Target: WXG100 family type VII secretion target, from Actinomycetota.

Target sequence: MAGQIRITPEDMHAQAGNYRKEADNVNNVIHNMDTLLHTLMGEWEGAASRSYNDRYQQLKPGFIQARDLINEIAAALDKTANTLSDTDNAIANGFRG

Starting antibody Fv (VH and VL, each numbered sequentially): VH: DVQLQESGPSLVKPSQTLSLTCSVTGDSITSNDWSWIRKFPGNRLEYMGFVLSNGNKAYNPSLKSRISITRDTSKNQYYLDLNSVTTEDTATYYCANGFFDYWGQGTLVTVSA VL: DIVLTQSPATLSVTPGNSVSLSCRASQSILTDLHWYQQKSHESPRLLIKYATTLLSGIPSRFSGSGSGTDFTLSINSVETEDFGMYFCQQAFQLPYTFGGGTKLEIK

Co-folded model of the target and the binder:
């Protein structure tokens, strides 16, 4: 079984960038839902609209946590790439491909 | 690279409509969200409103009855109209994208008689 | 509207020293806080989004921390190019709002 790693530090930085784009996509979903709720609250007054707002505010933290986790993954990829660059011989010798 | 550039009058009289244009290059107007922000004398920033890529809009409630943000996809531009201005509307006006990572240079608009 | 209170209003520092800038929200905004730098005659420049995520191209001496209501922008070993205004901005609830700013100036 081949256990060699074939990803370069540059490829890891590129993947970190791709993860950050996905975190931004999650944030865009949050932003779109905020905008829809803002419009709804301006046109719909009363207990029902306040109830929708409360329910959305209960769900929103889960989306924010997902966005932040994706950015943590991206930061971890950048940190790993930097470590590989700094310790090139030890890890590069394992990446012969 | 995405670039934004504000254009419009630098002086507007009270009670008139302030109209500004943001010209966008390097991205399609329908591929992003676009916003207007202003900075008052004394360094106070105010978020004015935006238009989403899908055309939905949201305005700061303090400006709701006076503000309109529109787009022209054929010119790749979006616009600010602010009605019934007073001297308190004197500010530097910025256009920016929805993530606020691209900003125009800003244009100072003075409202005075 | 969510009020963001930045302190101090002015912070004087000798280059090479480290500083922390505070932003406090009137209610929890979770991690939906952004930090901007604005130098004289320039437009704002986004430094940090989502409280802690450093934008590409921003020097690593900048960092953000906090969640909920208390947020900090830290600059480790301030350089002469760092002087200017710093603003926080919440993106948790419309309308989005900005803090009043902290001026970072040479001591």
């Amino acid at each position: 079984m081949a256990g060699q790693i074939r990803i370069t530090p540059e490829d890891m930085h590129a993947q970190a960038g791709n993860y950050r784009k996905e975190a931004d996509n999650v944030n865009n979903v949050i932003h779109n839902m905020d905008t829809l709720l803002h419009t709804l609250m301006g046109e719909w007054e009363g207990a029902a609209s306040r109830s929708y707002n409360d329910r959305y505010q209960q769900l929103k933290p889960g989306f924010i946590q997902a966005r932040d986790l994706i950015n943590e993954i991206a930061a971890a990829l950048d940190k790993t790439a930097n470590t590989l660059s700094d310790t090139d011989n030890a890890i590069a010798n394992g990446f012969r491909g | 690279d995405v670039q934004l550039q504000e254009s419009g009058p630098s002086l507007v009289k009270p009670s008139q409509t302030l109209s500004l244009t943001c010209s966008v290059t390097g991205d399609s107007i329908t591929s992003n969200d676009w916003s207007w922000i202003r900075k008052f004398p004394g360094n106070r920033l105010e978020y004015m409103g935006f238009v989403l890529s899908n055309g939905n809009k949201a305005y700061n409630p303090s400006l709701k009855s006076r503000i309109s943000i529109t787009r022209d996809t054929s010119k790749n531009q979006y616009y600010l109209d602010l009605n019934s201005v007073t001297t308190e509307d004197t500010a530097t006006y910025y256009c920016a994208n929805g993530f606020f990572d691209y900003w125009g240079q800003g244009t100072l608009v003075t409202v005075s008689a | 509207d969510i009020v963001l209170t930045q302190s101090p209003a002015t912070l004087s520092v000798t280059p090479g020293n480290s500083v922390s800038l505070s932003c406090r929200a009137s209610q929890s905004i979770l991690t939906d806080l952004h930090w901007y730098q604005q130098k004289s005659h320039e437009s704002p420049r986004l430094l940090i989004k989502y409280a802690t995520t450093l934008l590409s191209g921003i020097p690593s001496r900048f960092s953000g921390s906090g969640s909920g209501t208390d947020f900090t922008l830290s600059i480790n070993s301030v350089e002469t190019e760092d002087f200017g205004m710093y603003f926080c901005q919440q993106a948790f609830q419309l309308p989005y709002t900005f803090g009043g700013g902290t001026k970072l100036e040479i001591k």

The structures and effects described here are computed predictions that have not been verified by measurement.

## Candidate 1

As a variant of the starting design, VL p.Lys49Leu + p.Phe92Trp + p.Tyr96His was predicted to be a far weaker binder. Framework VL Lys49 had formed a salt bridge with target Asp24, which leucine cannot do. In CDR-L3, Phe92 had rested against target Lys60 and Ile64, and Tyr96 had hydrogen-bonded to target His31. The variant had no reliable pose, leaving the cause unresolved.

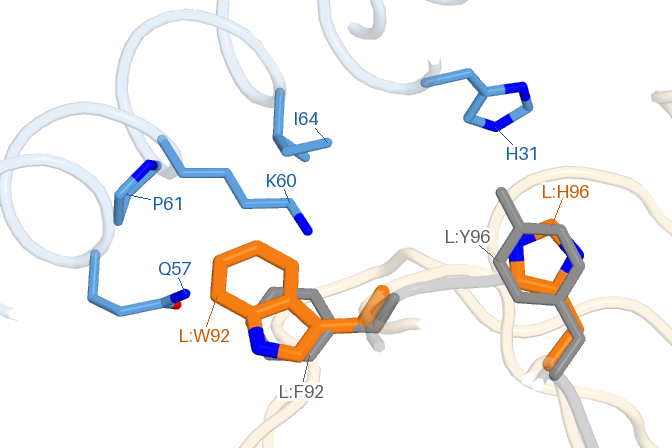
VL p.Phe92Trp + p.Tyr96His with target His31, Lys60 and Ile64, showing old side chains in gray, new ones in orange and target residues in blue. Dashes in these pictures mark polar contacts in a single prediction; the discussion ignores those that don't recur across predictions.

## Candidate 2

VH p.Phe50Tyr + VL p.Asp32Glu did essentially nothing to predicted binding. In CDR-H2, the added hydroxyl hydrogen-bonded to target His31 and Thr35. In CDR-L1, the longer glutamate kept the salt bridge to target Arg67 and reached Ile64, but approached the like-charged Asp68. VL Lys49 and Tyr50 lost their bonds to target Asp24, possibly offsetting the gains. The starting design remained the running best.

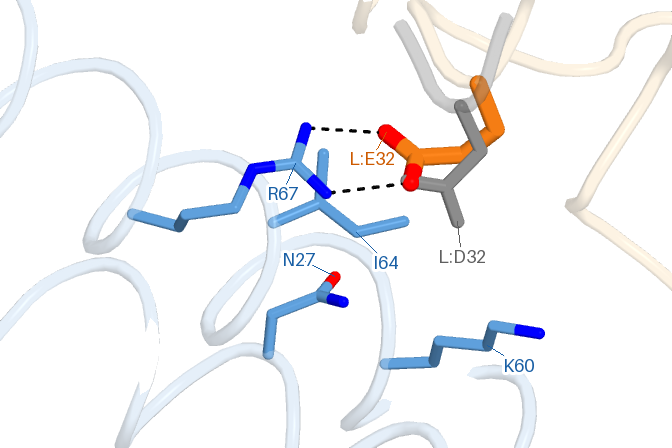
VL p.Asp32Glu with target Ile64 and Arg67.

## Candidate 3

VH p.Ala58Gly + p.Phe99Tyr + VL p.Asp32Glu + p.Tyr50Phe was binding-neutral in the model and was not retained. VH position 58 (CDR-H2) lost its marginal contacts, while VH Tyr99 (CDR-H3) traded packing on target Asp24 for contact with His31 and a hydrogen bond to Asn28. VL Glu32 behaved as before. VL Phe50 (CDR-L2) gave up the hydrogen bond to target Asp24 but still lay against Asn27 and Arg67, suggesting that the hydroxyl was dispensable here.

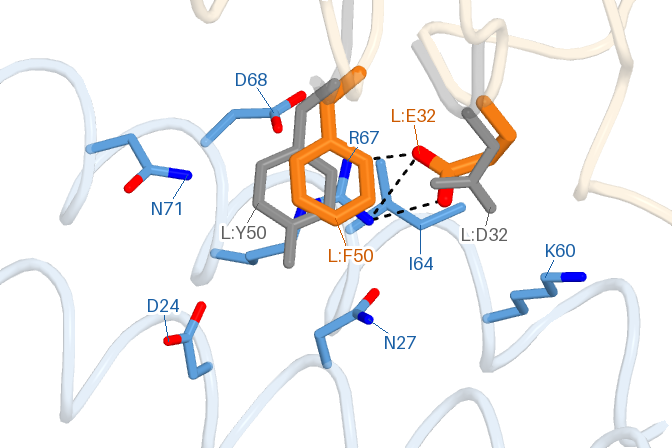
VL p.Tyr50Phe + p.Asp32Glu with target Asp24, Asn27, Ile64 and Arg67.

## Candidate 4

Predicted affinity after VH p.Leu52Gln + VL p.Tyr50Leu + p.Ala91Gln + p.Leu94Thr was greatly reduced. VH Leu52 (CDR-H2) had covered target His31, Asn32 and Thr35. In CDR-L3, Leu94 had touched target His38, while Ala91 had no stable contact. No dependable complex emerged, perhaps because two leucines became polar and the VL Tyr50 ring was removed at once.

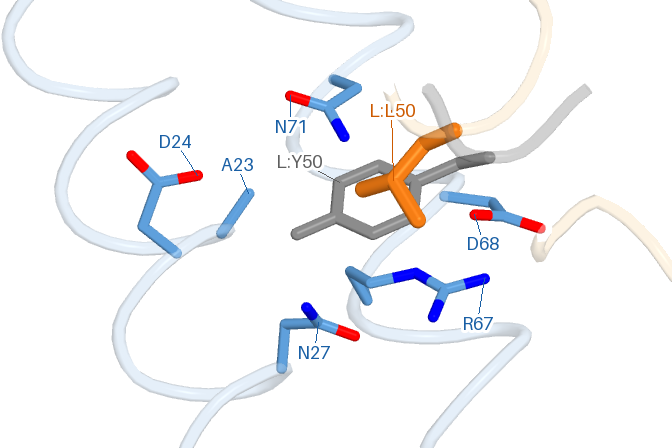
VL p.Tyr50Leu with target Asp24, Asn27 and Arg67.

## Candidate 5

Computationally, the binder carrying VH p.Asn56Ile + p.Ala58Tyr + VL p.Asp32Glu + p.Phe92Tyr bound favorably compared with the running best, and replaced it. VH Tyr58 packed against target His38, which alanine had only grazed, while nearby Ile56 remained peripheral. VL Glu32 again added target Ile64 to its contacts, and VL Tyr92 preserved the packing and backbone hydrogen bond at target Lys60. The larger side chain at VH 58 plausibly contributed, although it was not tested alone.

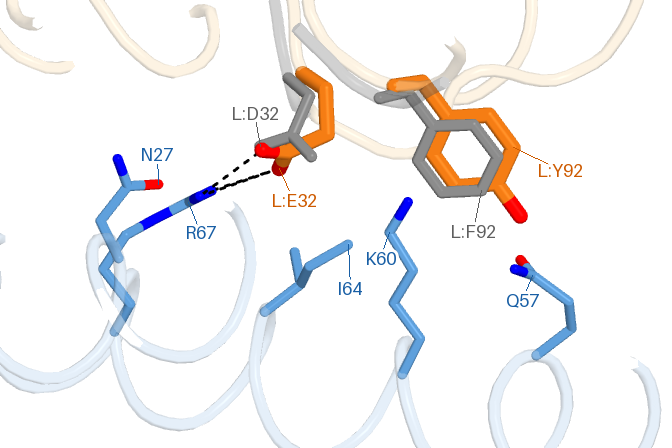
VL p.Phe92Tyr + p.Asp32Glu with target Lys60, Ile64 and Arg67.

## Candidate 6

The complex with the VH p.Leu52Arg + VL p.Tyr92Phe variant was predicted to be less tight than that of the running best. VH Arg52 kept leucine's contact with target Thr35 and added hydrogen bonds to His31 and Asn32, while VL Phe92 matched tyrosine's contacts. The contacts therefore did not explain the decline, though confining a flexible, charged side chain may have been costly.

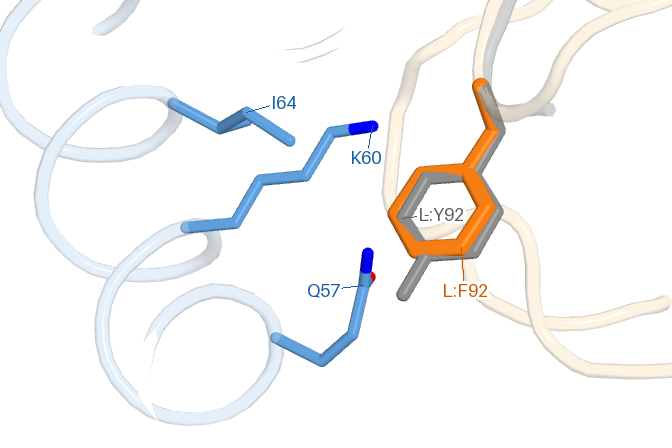
VL p.Tyr92Phe with target Lys60 and Ile64.

## Candidate 7

As a variant of the running best, VH p.Leu52Ile + VL p.Glu32Met + p.Tyr96Leu was a much weaker binder in the model, with no credible pose. Methionine could not supply the salt bridge to target Arg67, nor leucine the hydrogen bond to His31. Isoleucine also changed the shape of the side chain facing target Thr35. These effects could not be separated.

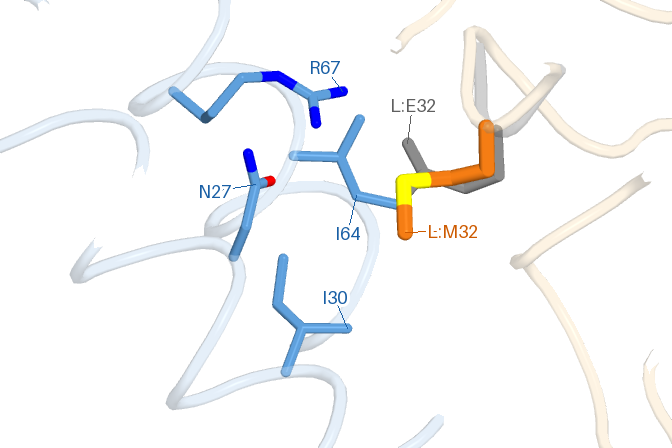
VL p.Glu32Met with target Ile64 and Arg67.

## Candidate 8

VH p.Phe99Tyr + VL p.Glu32Arg + p.Tyr50Met + p.Tyr92Leu sharply reduced predicted binding, and the pose became uncertain. VH Tyr99 had been tolerated in candidate 3, making the VL substitutions likelier causes. They put a positive charge where glutamate had paired with target Arg67 and removed the rings lying against target Asn27, Arg67, Lys60 and Ile64.

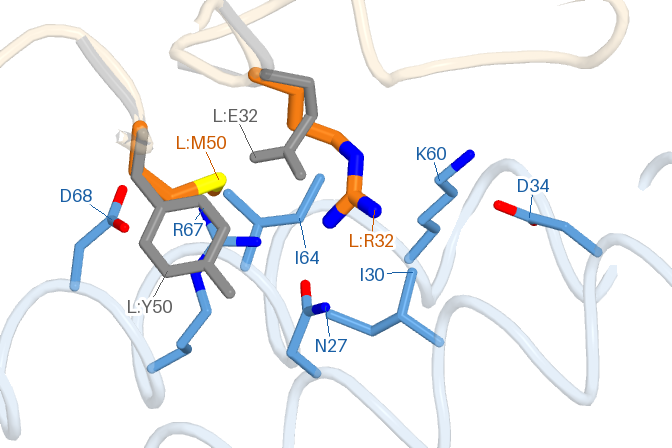
VL p.Tyr50Met + p.Glu32Arg, laid onto the earlier design's pose, with target Asn27, Ile64 and Arg67.

## Candidate 9

For this binder, VL p.Leu30Ala + p.Glu32Thr + p.Tyr92Thr + p.Tyr96Lys was predicted to hinder binding severely. VL Leu30 (CDR-L1), Glu32 and Tyr92 had together covered target Lys60, Pro61 and Ile64, and Tyr96 had met target His31. Shrinking the first three probably stripped away packing as well as the salt bridge to target Arg67, but no trustworthy pose was available to confirm this.

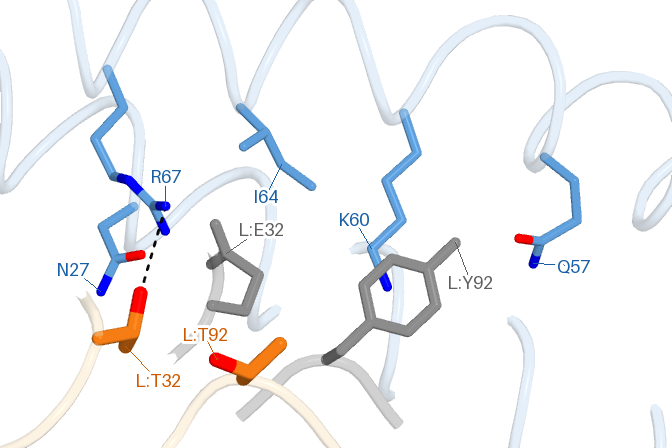
VL p.Tyr92Thr + p.Glu32Thr with target Lys60, Ile64 and Arg67.

## Candidate 10

Computed affinity after VH p.Phe50Tyr + VL p.Tyr96Asp was improved, and this became the running best. VH Tyr50 kept its packing on target His31 and Thr35 and added a hydrogen bond to Thr35. VL Asp96 made no lasting target contact, so the former bond from Tyr96 to target His31 was evidently not essential. VL Glu32 also no longer lay close to target Asp68. Because VH Tyr50 had appeared in neutral candidate 2, the gain may have depended on its context.

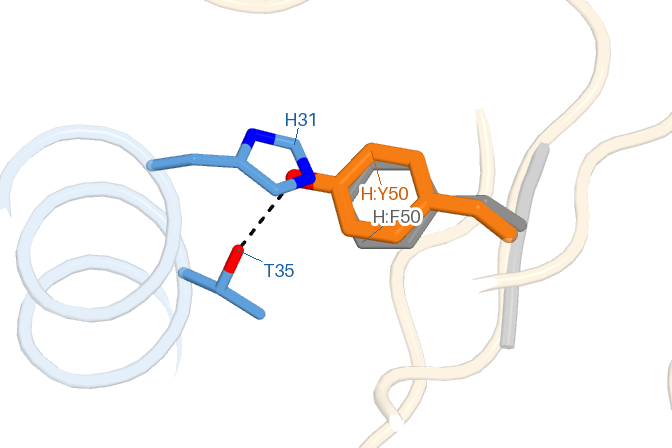
VH p.Phe50Tyr with target His31 and Thr35.

## Candidate 11

Computationally, the binder carrying VL p.Leu30Ile + p.Thr53Val + p.Leu55Met bound more favorably than the running best, and all three substitutions were carried forward. VL Ile30 touched both target Pro61 and Ile64, whereas leucine had by then reached only Pro61. In CDR-L2, Val53 kept threonine's contact with target Asn71, and position 55 stayed off the interface. A better fit to the nonpolar target patch at Pro61 and Ile64 was a plausible explanation.

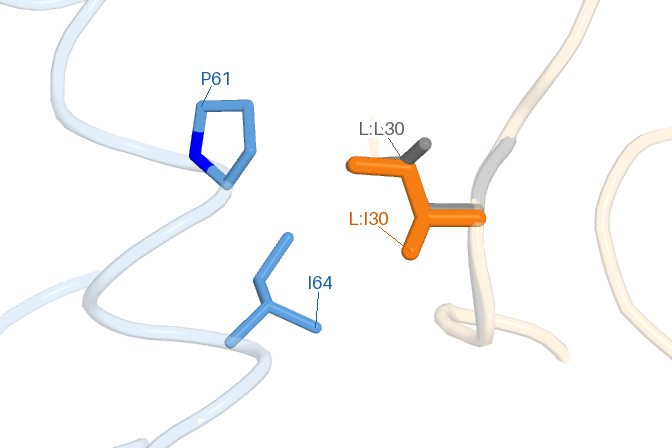
VL p.Leu30Ile with target Pro61 and Ile64.

## Candidate 12

The VH p.Asp33Gly + p.Tyr50Lys + p.Phe99Tyr + VL p.Tyr50Pro variant was predicted to bind less tightly than the running best. VH Lys50 still hydrogen-bonded to target Thr35 but no longer covered His31. VL Pro50 retained target Arg67 while losing Asp24 and Asn27, and VH Gly33 (CDR-H1) gave up only faint contacts. Gains elsewhere, including a hydrogen bond from VH Tyr99 to target Asn28, apparently did not compensate for the two missing rings.

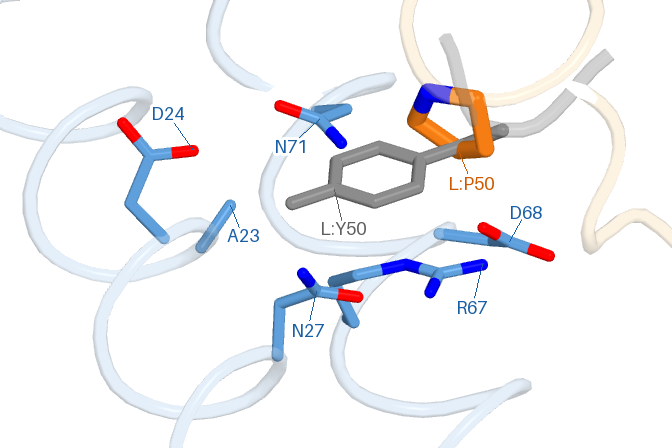
VL p.Tyr50Pro with target Asp24, Asn27 and Arg67.

## Candidate 13

As a variant of the running best, VH p.Tyr50Thr + VL p.Glu32Pro was a far weaker predicted binder and adopted no well-defined pose. Threonine lacked the ring that had spanned target His31 and Thr35. Proline removed the charge partnering target Arg67 and may also have distorted CDR-L1.

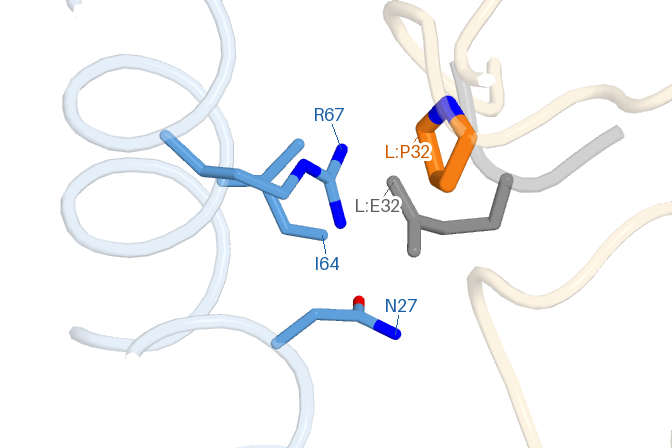
VL p.Glu32Pro with target Ile64 and Arg67.

## Candidate 14

VH p.Leu52Glu + p.Phe99Leu + VL p.Tyr50Val reduced modelled binding relative to the running best. VH Glu52 gained a hydrogen bond to target Thr35 but lost contact with Asn32, and VH position 99 remained marginal. VL Val50, like proline, touched only target Arg67, again suggesting that a ring was needed to reach Asn27 as well.

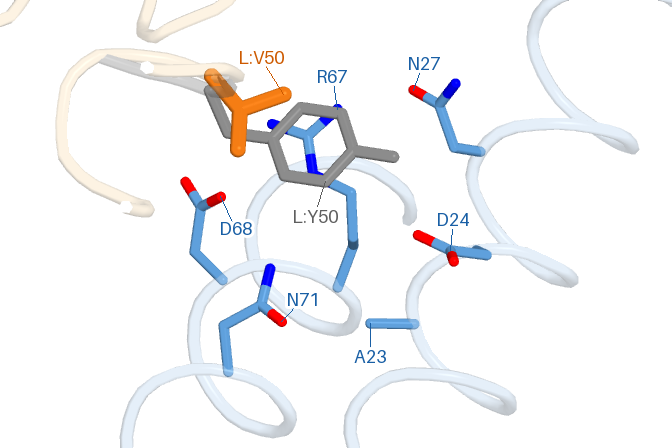
VL p.Tyr50Val with target Asp24, Asn27 and Arg67.

## Candidate 15

For this binder, VH p.Tyr50Phe + p.Tyr58Ala + VL p.Glu32Asp hindered predicted binding. Each reversion to a starting residue removed an interaction. VH Phe50 lost the hydrogen bond to target Thr35, VH Ala58 only brushed target His38, and VL Asp32 kept its salt bridge but fell short of target Ile64. This supported the joint value of the three earlier substitutions.

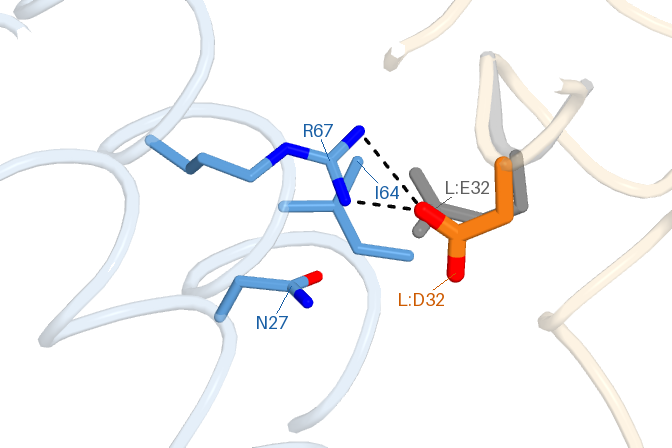
VL p.Glu32Asp with target Ile64 and Arg67.

## Candidate 16

Predicted affinity after VH p.Asp33Leu + VL p.Thr31Leu + p.Ala91Asn + p.Leu94His was greatly reduced, with no reliable pose. VL Thr31 (CDR-L1) had hydrogen-bonded to target Arg67 and Asp68, a role a leucine side chain cannot fill. VL Leu94 had rested on target Asp34, whereas VH Asp33 and VL Ala91 had little or no contact. No single cause could be assigned.

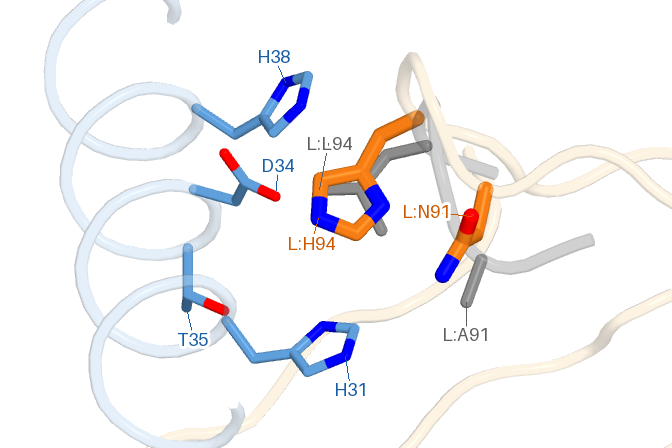
VL p.Leu94His + p.Ala91Asn with target His31, Asp34 and His38.

## Final design

Candidate 11 was the overall best, with a confidently modelled interface and far better predicted binding than the start. It carried VH p.Phe50Tyr + p.Asn56Ile + p.Ala58Tyr and VL p.Leu30Ile + p.Asp32Glu + p.Thr53Val + p.Leu55Met + p.Phe92Tyr + p.Tyr96Asp.

Final sequence: VH: DVQLQESGPSLVKPSQTLSLTCSVTGDSITSNDWSWIRKFPGNRLEYMGYVLSNGIKYYNPSLKSRISITRDTSKNQYYLDLNSVTTEDTATYYCANGFFDYWGQGTLVTVSA VL: DIVLTQSPATLSVTPGNSVSLSCRASQSIITELHWYQQKSHESPRLLIKYATVLMSGIPSRFSGSGSGTDFTLSINSVETEDFGMYFCQQAYQLPDTFGGGTKLEIK

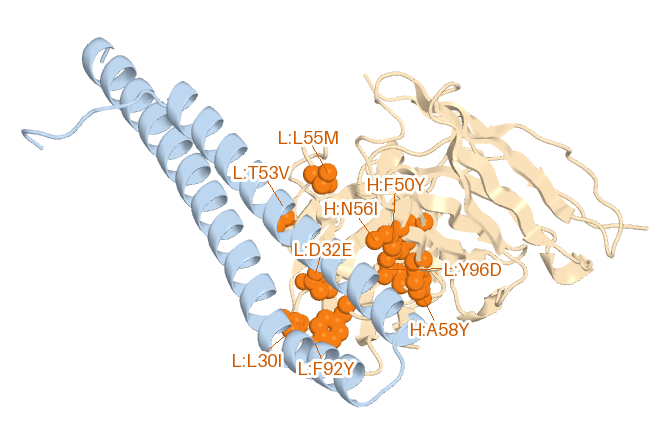
The final complex, with the target in pale blue, the binder in pale orange and side chains differing from the start as orange spheres.

## What the predictions favored

The binder engaged two helical stretches of the target, and because substitutions were always combined, each preference is an inference. Around target Arg67, the predictions favored an acid at VL 32, preferably glutamate, which also reached Ile64, alongside the hydrogen-bonding VL Thr31. Target Lys60, Pro61 and Ile64 suited isoleucine at VL 30 and tyrosine at VL 92. An aromatic ring at VL 50 spanned target Asn27 and Arg67, with VL Lys49 pairing with Asp24. Along target His31 to His38, the favored residues were tyrosines at VH 50 and 58 and leucines at VH 52 and VL 94.

The predictions argued against removing the negative charge at VL 32, removing the rings at VH 50, VL 50 or VL 92, and replacing VH Leu52, even with residues that added hydrogen bonds.